A helical minibinder against a fibrinogen C domain protein

The starting design is a 67-residue minibinder that lays two helices against a surface made mostly of loops. Its target is fibrinogen C domain-containing protein 1-like, from jawed vertebrates, and the sequence used may represent a single domain. None of these binders has been made or assayed; all structures and binding effects are predictions.

Target sequence: MIVASEESNSEKHSSILSTMLSSSRPRDCSDIYASGQREDGIYSVFPTHYPAGFQVYCDMSTDGGGWTVIQRREDGSVNFFREWDSYREGFGKITGEYWLGKLWLKQIHALSIQGNYELRIDLEDFENSTAFAQYGVFGVGLFSVDPEDDGYPLTIADYTGTAGDSLLKHNGMKFTTKDRDNDHSENNCASFYHGAWWYRNCHTSNLNGQYLRGQHTSYADGIEWSSWTGWQYSLKFTEMKIRPTRDERESK

Starting binder sequence: GERERRQRLRDELERIRDAAGEIHMRAIRRVKAELGDSAEGRRLVAALDQLMTPISEETDRQIAPLQ

This is the structural model for those sequences.
């Protein structure tokens, strides 16, 4: 009796079935990419803790694809100076400017128990120059019993890219909005810099800031990535996106 | 060694920038509390922003070669 051979074939069949099942109920854009989809666009995802699912924008073309977009700025049409409840529920339009919301971040917390996500941020200025930052370690609320009560603390590490790092100083910080102050300042950084972010005292990046359309005279209250365009330049385009790390994707 | 000295200098410059930022925010809050959105208040806010910008830019310039 060749039990080991039968188990090996069963493991190959189980892997094929797992891939087919994730194709029918993908948990993120990486699952959709693995199923063979190659077009950027709107897809439904069904995270483990949100089985009803919701629509997201998938970037299937950048750096091997499979990115779930969680934030985009492109034209200033959506107000990002919002209260905690808006950031909790998400807002905007997935075909334009939007913030996906903390429901998506709860799934990242749940997935982080079994694997790891990476973060990519694509940036563009008003002269159509582009840059990016990528972080091999990304999570929110990874060690929280209740991420909502704990303020969705950011875990971020392993920078690569062309934009320079403007996020590692925010590692360990909680999310702050104008009506919920979790920063390390005596002032509410969100109120002061007209945004919402994992503020410290206060920031080296402010991607949910004001859409001030390039060079501006106020200090640091635009859509800033300080290591690339400084403290008084509000970017034309930003896109924050996440996917499982290479090790996680290859272990499926 | 030299790498440790550069790291201490970067840390000190970053602390200085962070401290200047807190002073800037406190000053802006005080101006708004005393003068509101008056013409004088707006002029003082702009002046305080003008003071903060070169501090942050010069600090970044000094930190870059220490990395």
């Amino acid at each position: 009796m060749i039990v080991a051979s039968e188990e090996s074939n069963s493991e190959k069949h189980s892997s094929i079935l797992s891939t087919m099942l994730s194709s029918s109920r993908p948990r993120d854009c990486s699952d959709i990419y693995a199923s063979g989809q190659r077009e950027d666009g709107i897809y439904s995802v069904f995270p483990t803790h949100y089985p009803a699912g919701f629509q997201v924008y998938c970037d299937m073309s950048t750096d091997g694809g499979g990115w779930t977009v969680i934030q985009r700025r492109e034209d200033g049409s959506v107000n990002f100076f919002r209260e905690w409840d808006s950031y909790r529920e998400g807002f905007g339009k997935i075909t334009g400017e939007y913030w996906l919301g903390k429901l998506w971040l709860k799934q990242i917390h749940a997935l982080s128990i079994q694997g790891n996500y990476e973060l990519r941020i694509d940036l563009e200025d008003f002269e159509n120059s582009t840059a990016f930052a990528q972080y091999g370690v990304f999570g929110v609320g990874l060690f929280s019993v209740d991420p909502e009560d704990d303020g969705y603390p950011l875990t971020i590490a392993d920078y690569t890219g062309t934009a320079g790092d403007s996020l590692l100083k925010h590692n360990g910080m909680k999310f702050t909005t104008k009506d919920r102050d979790n920063d390390h300042s005596e002032n509410n950084c969100a109120s002061f810099y007209h945004g919402a972010w994992w503020y410290r005292n206060c920031h080296t990046s402010n991607l949910n800031g004001q859409y001030l359309r390039g060079q501006h005279t106020s200090y640091a209250d635009g859509i800033e990535w300080s290591s690339w365009t400084g403290w008084q330049y509000s970017l034309k385009f930003t896109e924050m996106k996440i996917r499982p790390t290479r090790d996680e994707r290859e272990s499926k | 060694g030299e790498r440790e000295r550069r790291q201490r200098l970067r840390d000190e410059l970053e602390r200085i920038r962070d401290a200047a930022g807190e002073i800037h925010m406190r000053a802006i809050r005080r101006v708004k509390a005393e003068l509101g959105d008056s013409a004088e208040g707006r002029r003082l806010v702009a002046a305080l922003d003008q003071l903060m910008t070169p501090i942050s830019e010069e600090t970044d310039r000094q930190i870059a070669p220490l990395q």

On the binder's first helix, Asp18 forms a salt bridge with target Lys169, while Arg17 lies close to that same positive charge. Glu22 and Arg29 hydrogen-bond to target Ser185 and Asn187, respectively, and His24, Met25 and Ile28 gather around target Phe192. On the second helix, Asp49, Met52 and Ser56 rest against target Tyr219, Thr53 meets target Gln232, and Asp60 hydrogen-bonds to target Trp231. Throughout, residues numbered above 67 belong to the target and the others to the binder. Each mutant is built on the best design so far, called the working design.

Grafting R42Q+P65A onto the starting design is predicted to improve its grip on the target. Both positions lie in the second helix, and neither makes a lasting target contact before or after. Elsewhere, Glu22 gains a hydrogen bond to target Asn187. Replacing proline with alanine may steady the end of the helix, although the effects of the two mutations cannot be separated. Both are carried forward.

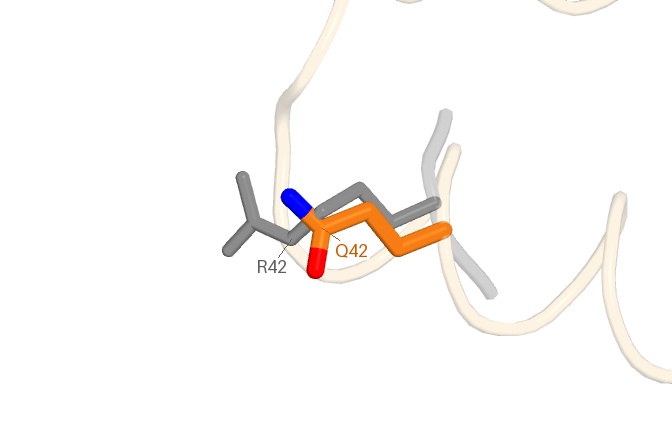
The R42Q site, with the old side chain in gray and the new in orange; target residues, blue in the close-ups, are too distant to appear here. In every panel, a dashed line is a polar contact in that particular model; the description keeps to bonds found in a majority of the models.

Relative to the working design, R17I+I28T makes the modelled interaction neither clearly stronger nor weaker. Ile17 removes the positive charge beside target Lys169 and only grazes that residue, while Thr28 keeps the contact that isoleucine made with target Phe192. Either both changes are tolerated, or relief of repulsion offsets a less hydrophobic contact. Neither is kept.

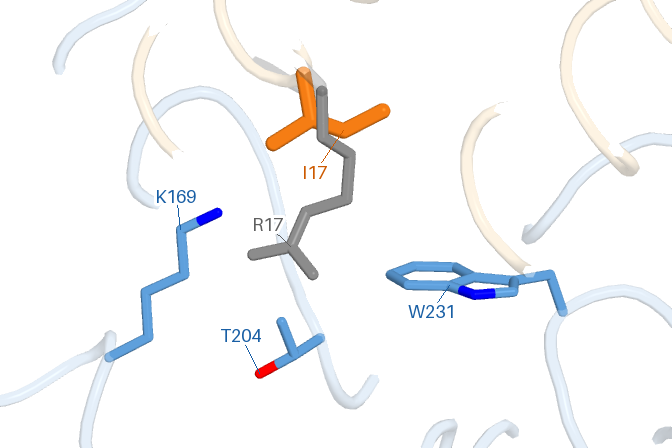
R17I beside target Lys169, Thr204 and Trp231.

Once M52Y+D60Y is introduced, the predicted interaction weakens greatly. In the working design, Met52 lies against target Tyr219, and Asp60 both touches and hydrogen-bonds to target Trp231. The mutant cannot be placed reliably on the target, so its contacts are unknown. Rigid rings may be too bulky where the second helix already meets aromatic side chains. The pair is discarded.

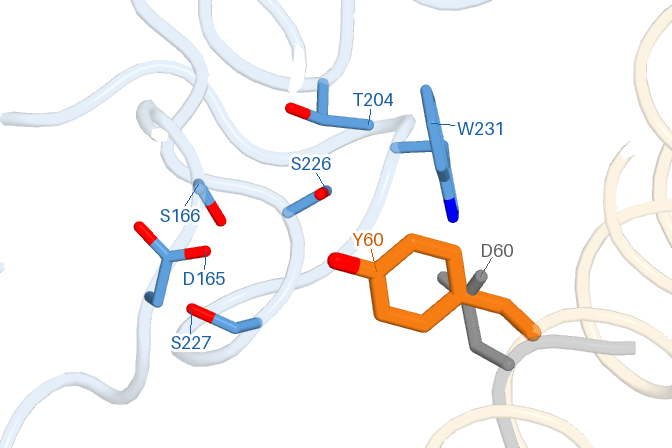
D60Y laid onto the working design's pose, among target residues including Thr204, Ser226 and Trp231.

Adding E22R+D60F to the binder should make binding much weaker. Arg22 reverses the charge of a side chain that hydrogen-bonds to target Ser185 and Asn187, and Phe60 has no polar group to offer target Trp231. No dependable binding arrangement emerges, plausibly because polar attachments on both helices are disturbed together. The working design stands.

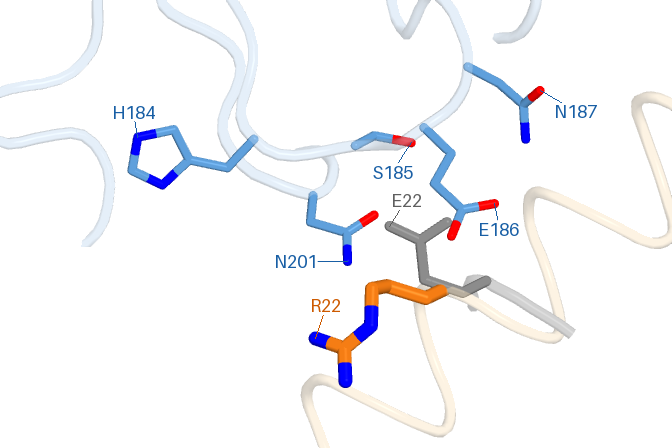
E22R near target His184, Ser185, Glu186, Asn187 and Asn201.

Grafting I28L+S56M onto the working design loosens its predicted grip. Leu28 still meets target Phe192. Met56 still touches target Tyr219 and Trp231, but gives up the serine's hydrogen bond to Tyr219. Packing is also lost between His24 and target Phe192 and between Asp60 and target Trp231, which suggests that the new side chains shift the way the helices sit. The mutant is set aside.

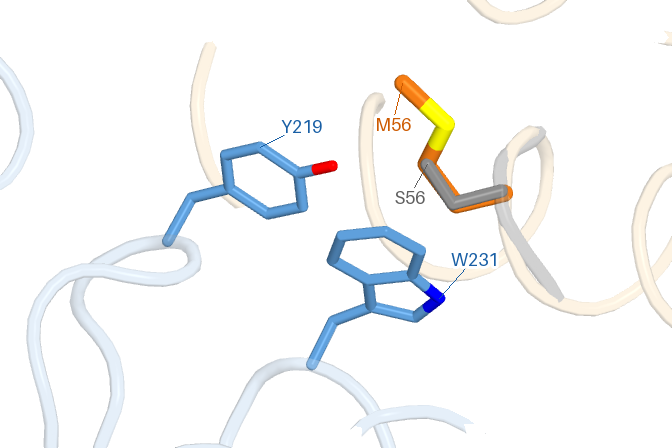
S56M with target Tyr219 and Trp231.

Compared with the working design, I28G+M52F is computed to interact far more weakly. Glycine removes the side chain that touched target Phe192, and phenylalanine replaces the flexible methionine at target Tyr219. The mutant's position on the target is uncertain. Lost packing, glycine's low helix propensity and a poorly fitting ring could all contribute, and neither mutation is retained.

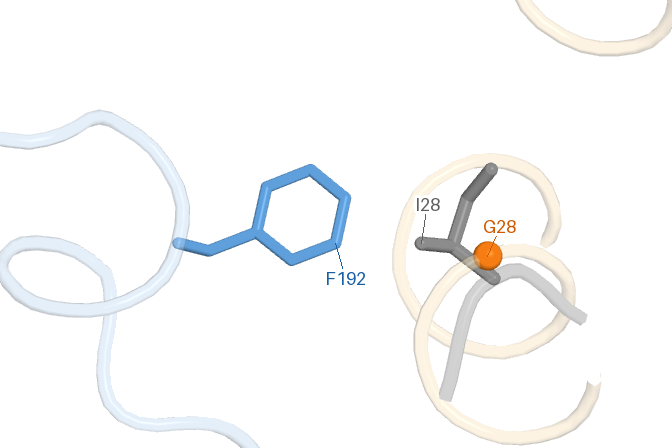
I28G superimposed on the working design's pose, next to target Phe192.

With E22Q+M52Q introduced, the modelled interaction weakens sharply. Gln22 keeps the approximate shape of glutamate but lacks its charge, which could weaken hydrogen bonding to target Ser185 and Asn187. Gln52 puts a polar amide where methionine covered the ring of target Tyr219. These explanations remain inferences, since the mutant has no well-defined bound position. It is not carried forward.

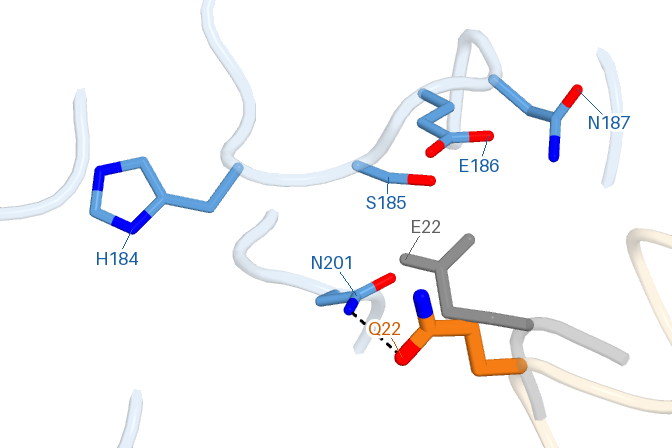
E22Q alongside target Ser185, Glu186 and Asn187.

Adding R17L+D60I is expected to make binding much weaker. Leu17 escapes the like-charge encounter with target Lys169 but makes no consistent contact of its own. Ile60 still rests on target Trp231 without the hydrogen bond. In addition, Glu22 loses its bond to target Asn187, and His24 its packing against target Phe192. Since an earlier mutant tolerates an aliphatic residue at position 17, suspicion falls mainly on the loss of Asp60, though that change is not isolated. Both mutations are dropped.

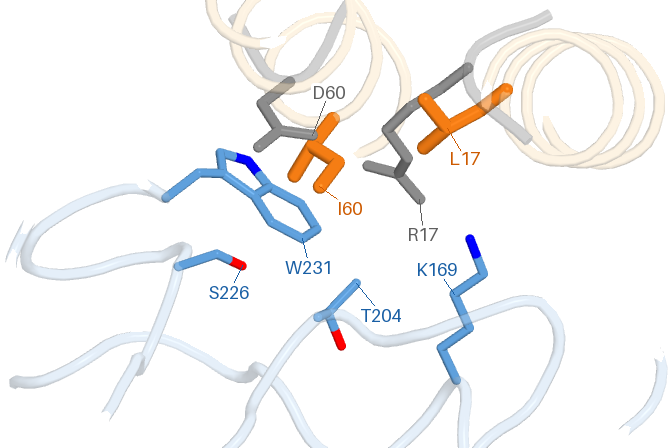
D60I and R17L with target Lys169, Thr204, Ser226 and Trp231.

Grafting D18Q+E57F onto the working design is predicted to loosen its hold severely. Asp18 pairs with target Lys169 and lies against target Asn201, whereas Glu57 only brushes target Trp231. Neutral glutamine cannot preserve the salt bridge, and phenylalanine adds bulk at the edge of the interface. Either could explain why no trustworthy complex is obtained. The working design is unchanged.

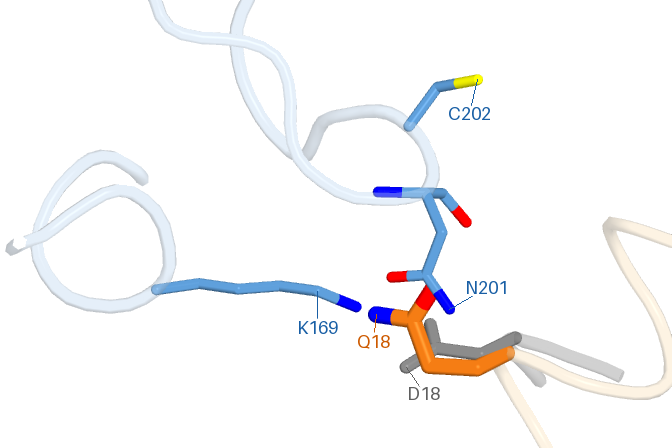
D18Q placed on the working design's pose, near target Lys169, Asn201 and Cys202.

Relative to the working design, I28W+S56M leaves the computed interaction about as strong. Trp28 maintains contact with target Phe192, while Met56 touches target Trp231 and no longer engages Tyr219. The hydrogen bonds from Glu22 to target Asn187 and from Asp60 to target Trp231 disappear, as does the packing of Thr53 against target Gln232. This mutant differs from I28L+S56M only at position 28, so the broad indole ring may compensate for losses in a way leucine cannot. With no net gain, it is not adopted.

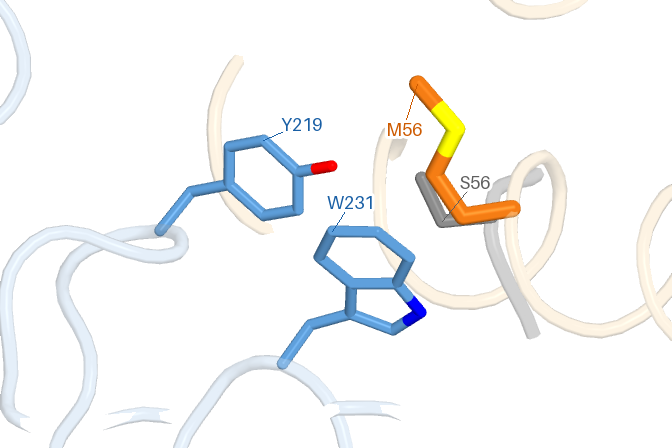
S56M in the Trp28 mutant, beside target Tyr219 and Trp231.

Once R29Q+D49S is introduced, the interaction is predicted to weaken. Gln29 preserves the hydrogen bond to target Asn187. Ser49, like the aspartate before it, sits against target Ser218 and Tyr219 and hydrogen-bonds to the backbone of Tyr219. The contacts therefore do not explain the decline, and the pair is left behind.

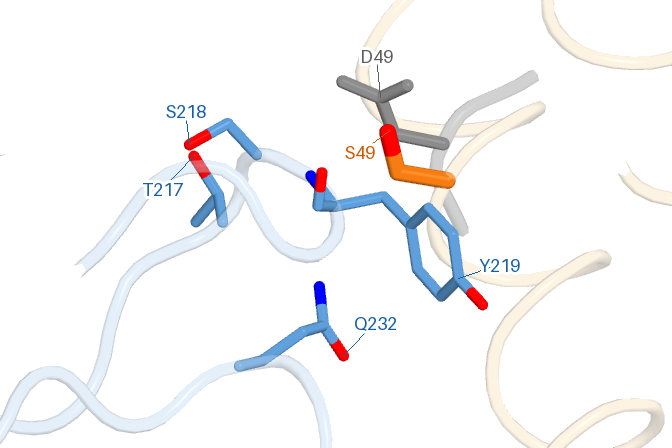
D49S with target Thr217, Ser218, Tyr219 and Gln232.

Adding M25L+E57Q should weaken binding greatly. Met25 nestles among target Asn187, Phe192 and Cys202, while Glu57 has only a glancing contact with target Trp231. The mutant finds no convincing seat on the target. Branched leucine may fit poorly in a space that suits the longer, more pliable methionine, although a contribution from Gln57 cannot be excluded. Neither change is kept.

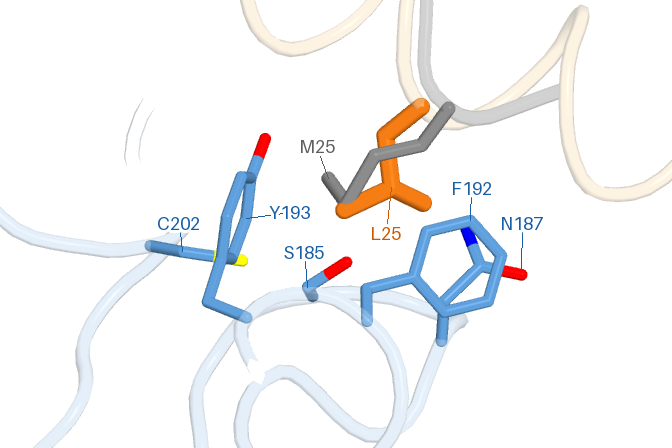
M25L among target Ser185, Asn187, Phe192, Tyr193 and Cys202.

Grafting A39P+T59V onto the working design improves its modelled grip. Neither of these second-helix positions has a persistent target contact with either side chain, so the interface offers no direct explanation. Proline can suit the beginning of a helix, and valine might improve packing within the binder, but both ideas are conjecture. This mutant becomes the working design.

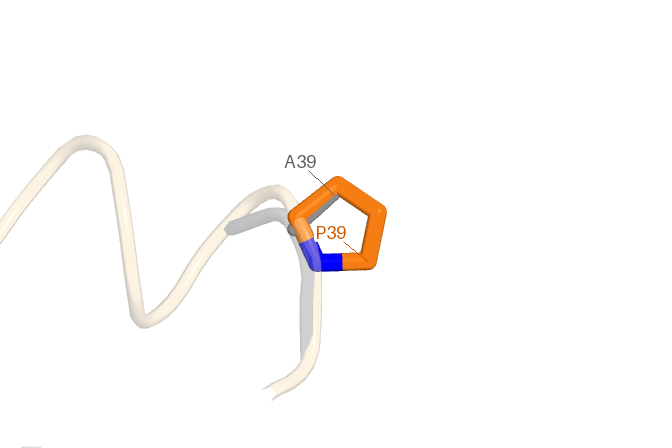
The A39P site, with no target residue near enough to be drawn.

Against this working design, E22H+R29A makes the predicted interaction weaker. Glu22 hydrogen-bonds to target Ser185 despite lying near the like charge of target Glu186; His22 merely rests against Glu186. Ala29 loses the arginine's hydrogen bond to target Asn187 and forms no steady contact in its place. Bonding to this loop appears to be worth more than relief of the repulsion. The mutant is discarded.

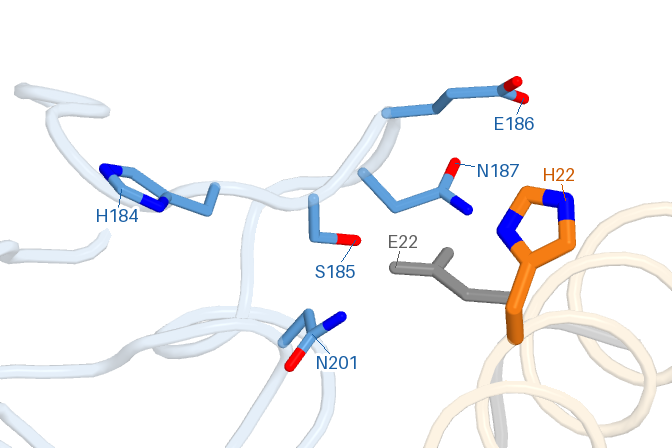
E22H next to target Ser185, Glu186 and Asn187.

Once D49S+P54A is introduced, the computed interaction strengthens. Ser49 stays against target Ser218 and Tyr219, although the aspartate's hydrogen bond to the Tyr219 backbone is gone. Position 54 has no regular target contact as either proline or alanine. No new contact at these sites accounts for the gain, but removing a mid-helix proline may regularize the segment bearing Met52, Thr53 and Ser56. Both mutations enter the working design.

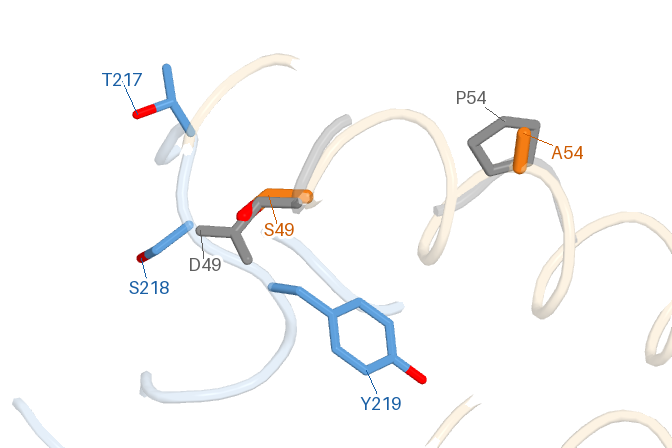
D49S and P54A with target Thr217, Ser218 and Tyr219.

Adding E14R+S49A is expected to make binding far weaker. In the working design, Glu14 on the first helix forms a salt bridge with target Lys169, and arginine would turn that attraction into repulsion. Ala49 removes the hydroxyl from the side chain beside target Ser218 and Tyr219. The charge reversal seems the likelier cause, but the changes come together and the mutant's bound geometry is unresolved. Neither is retained.

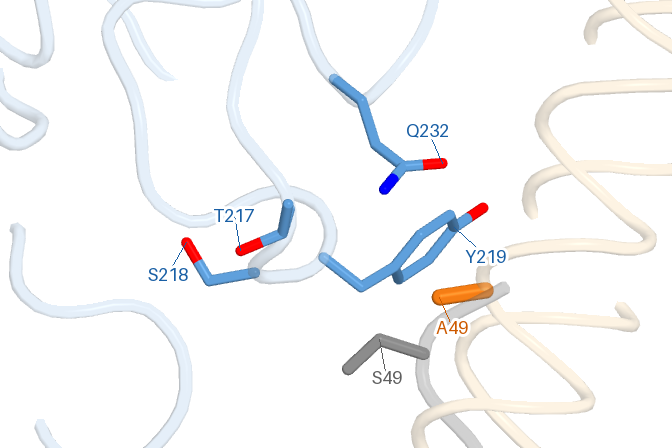
S49A near target Thr217, Ser218, Tyr219 and Gln232.

Grafting S49D+Q62R onto the working design leaves its predicted grip essentially unchanged. Asp49 touches target Ser218 and Tyr219 just as serine does, and position 62, late in the second helix, has no stable target contact in either form. The apparent tolerance for aspartate hints that P54A supplied the earlier gain. The working design stays as it is.

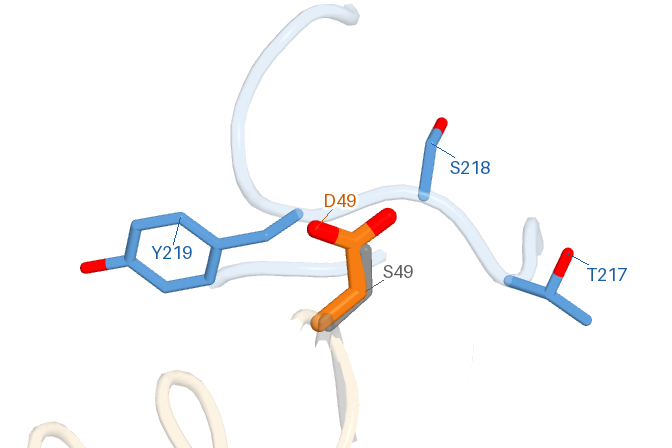
S49D in the Arg62 mutant, with target Thr217, Ser218 and Tyr219.

Relative to the working design, R26K+S49D makes the modelled interaction neither appreciably stronger nor weaker. Lys26, on the first helix, preserves the arginine's salt bridge with target Glu186, suggesting that either positive side chain will serve. Asp49 again keeps the contacts with target Ser218 and Tyr219. The mutations are not adopted.

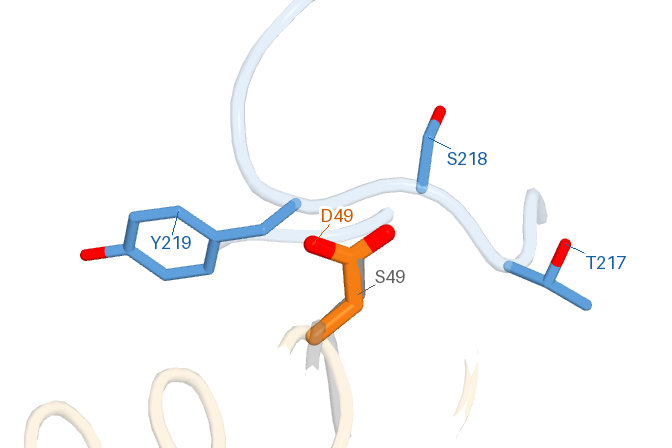
S49D in the Lys26 mutant, with target Thr217, Ser218 and Tyr219.

The best design overall carries A39P+R42Q+D49S+P54A+T59V+P65A. It is predicted to bind far better than the starting design, and its interface is modelled with confidence.

Final binder sequence: GERERRQRLRDELERIRDAAGEIHMRAIRRVKAELGDSPEGQRLVAALSQLMTAISEEVDRQIAALQ

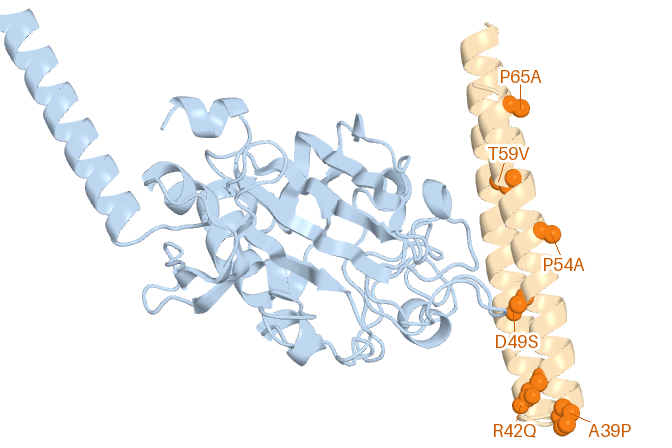
The whole final complex, with the target in pale blue, the binder in pale orange and the side chains that differ from the start as orange spheres.

On the first helix, the predictions favor charges that complement the target: acidic Glu14 and Asp18 facing target Lys169, with Asp18 also reaching target Arg200, and arginine or lysine at position 26 facing target Glu186. They favor Glu22 and Arg29 for hydrogen bonds to the loop bearing target Ser185 and Asn187, and His24 and Met25 around target Phe192. Position 28 also touches that ring and appears more permissive, accepting threonine or tryptophan in particular pairings.

On the second helix, the predictions favor flexible, hydrophobic Met52 against target Tyr219, along with compact hydrogen-bonding side chains: Ser56 for target Tyr219 and Asp60 for target Trp231. Gln50 and Thr53 bond to target Gln232, and either serine or aspartate suits position 49. Mutants that neutralize or reverse the acids at 14, 18, 22 or 60, replace either interface methionine, or put glycine at 28 fare poorly, although each carries a second mutation that may share the blame. Five of the six retained mutations lie at positions without steady target contact, and two remove prolines from the middle and end of the second helix. What the predictions favor most is thus to preserve the polar and hydrophobic pattern of the interface while refining the helices that present it.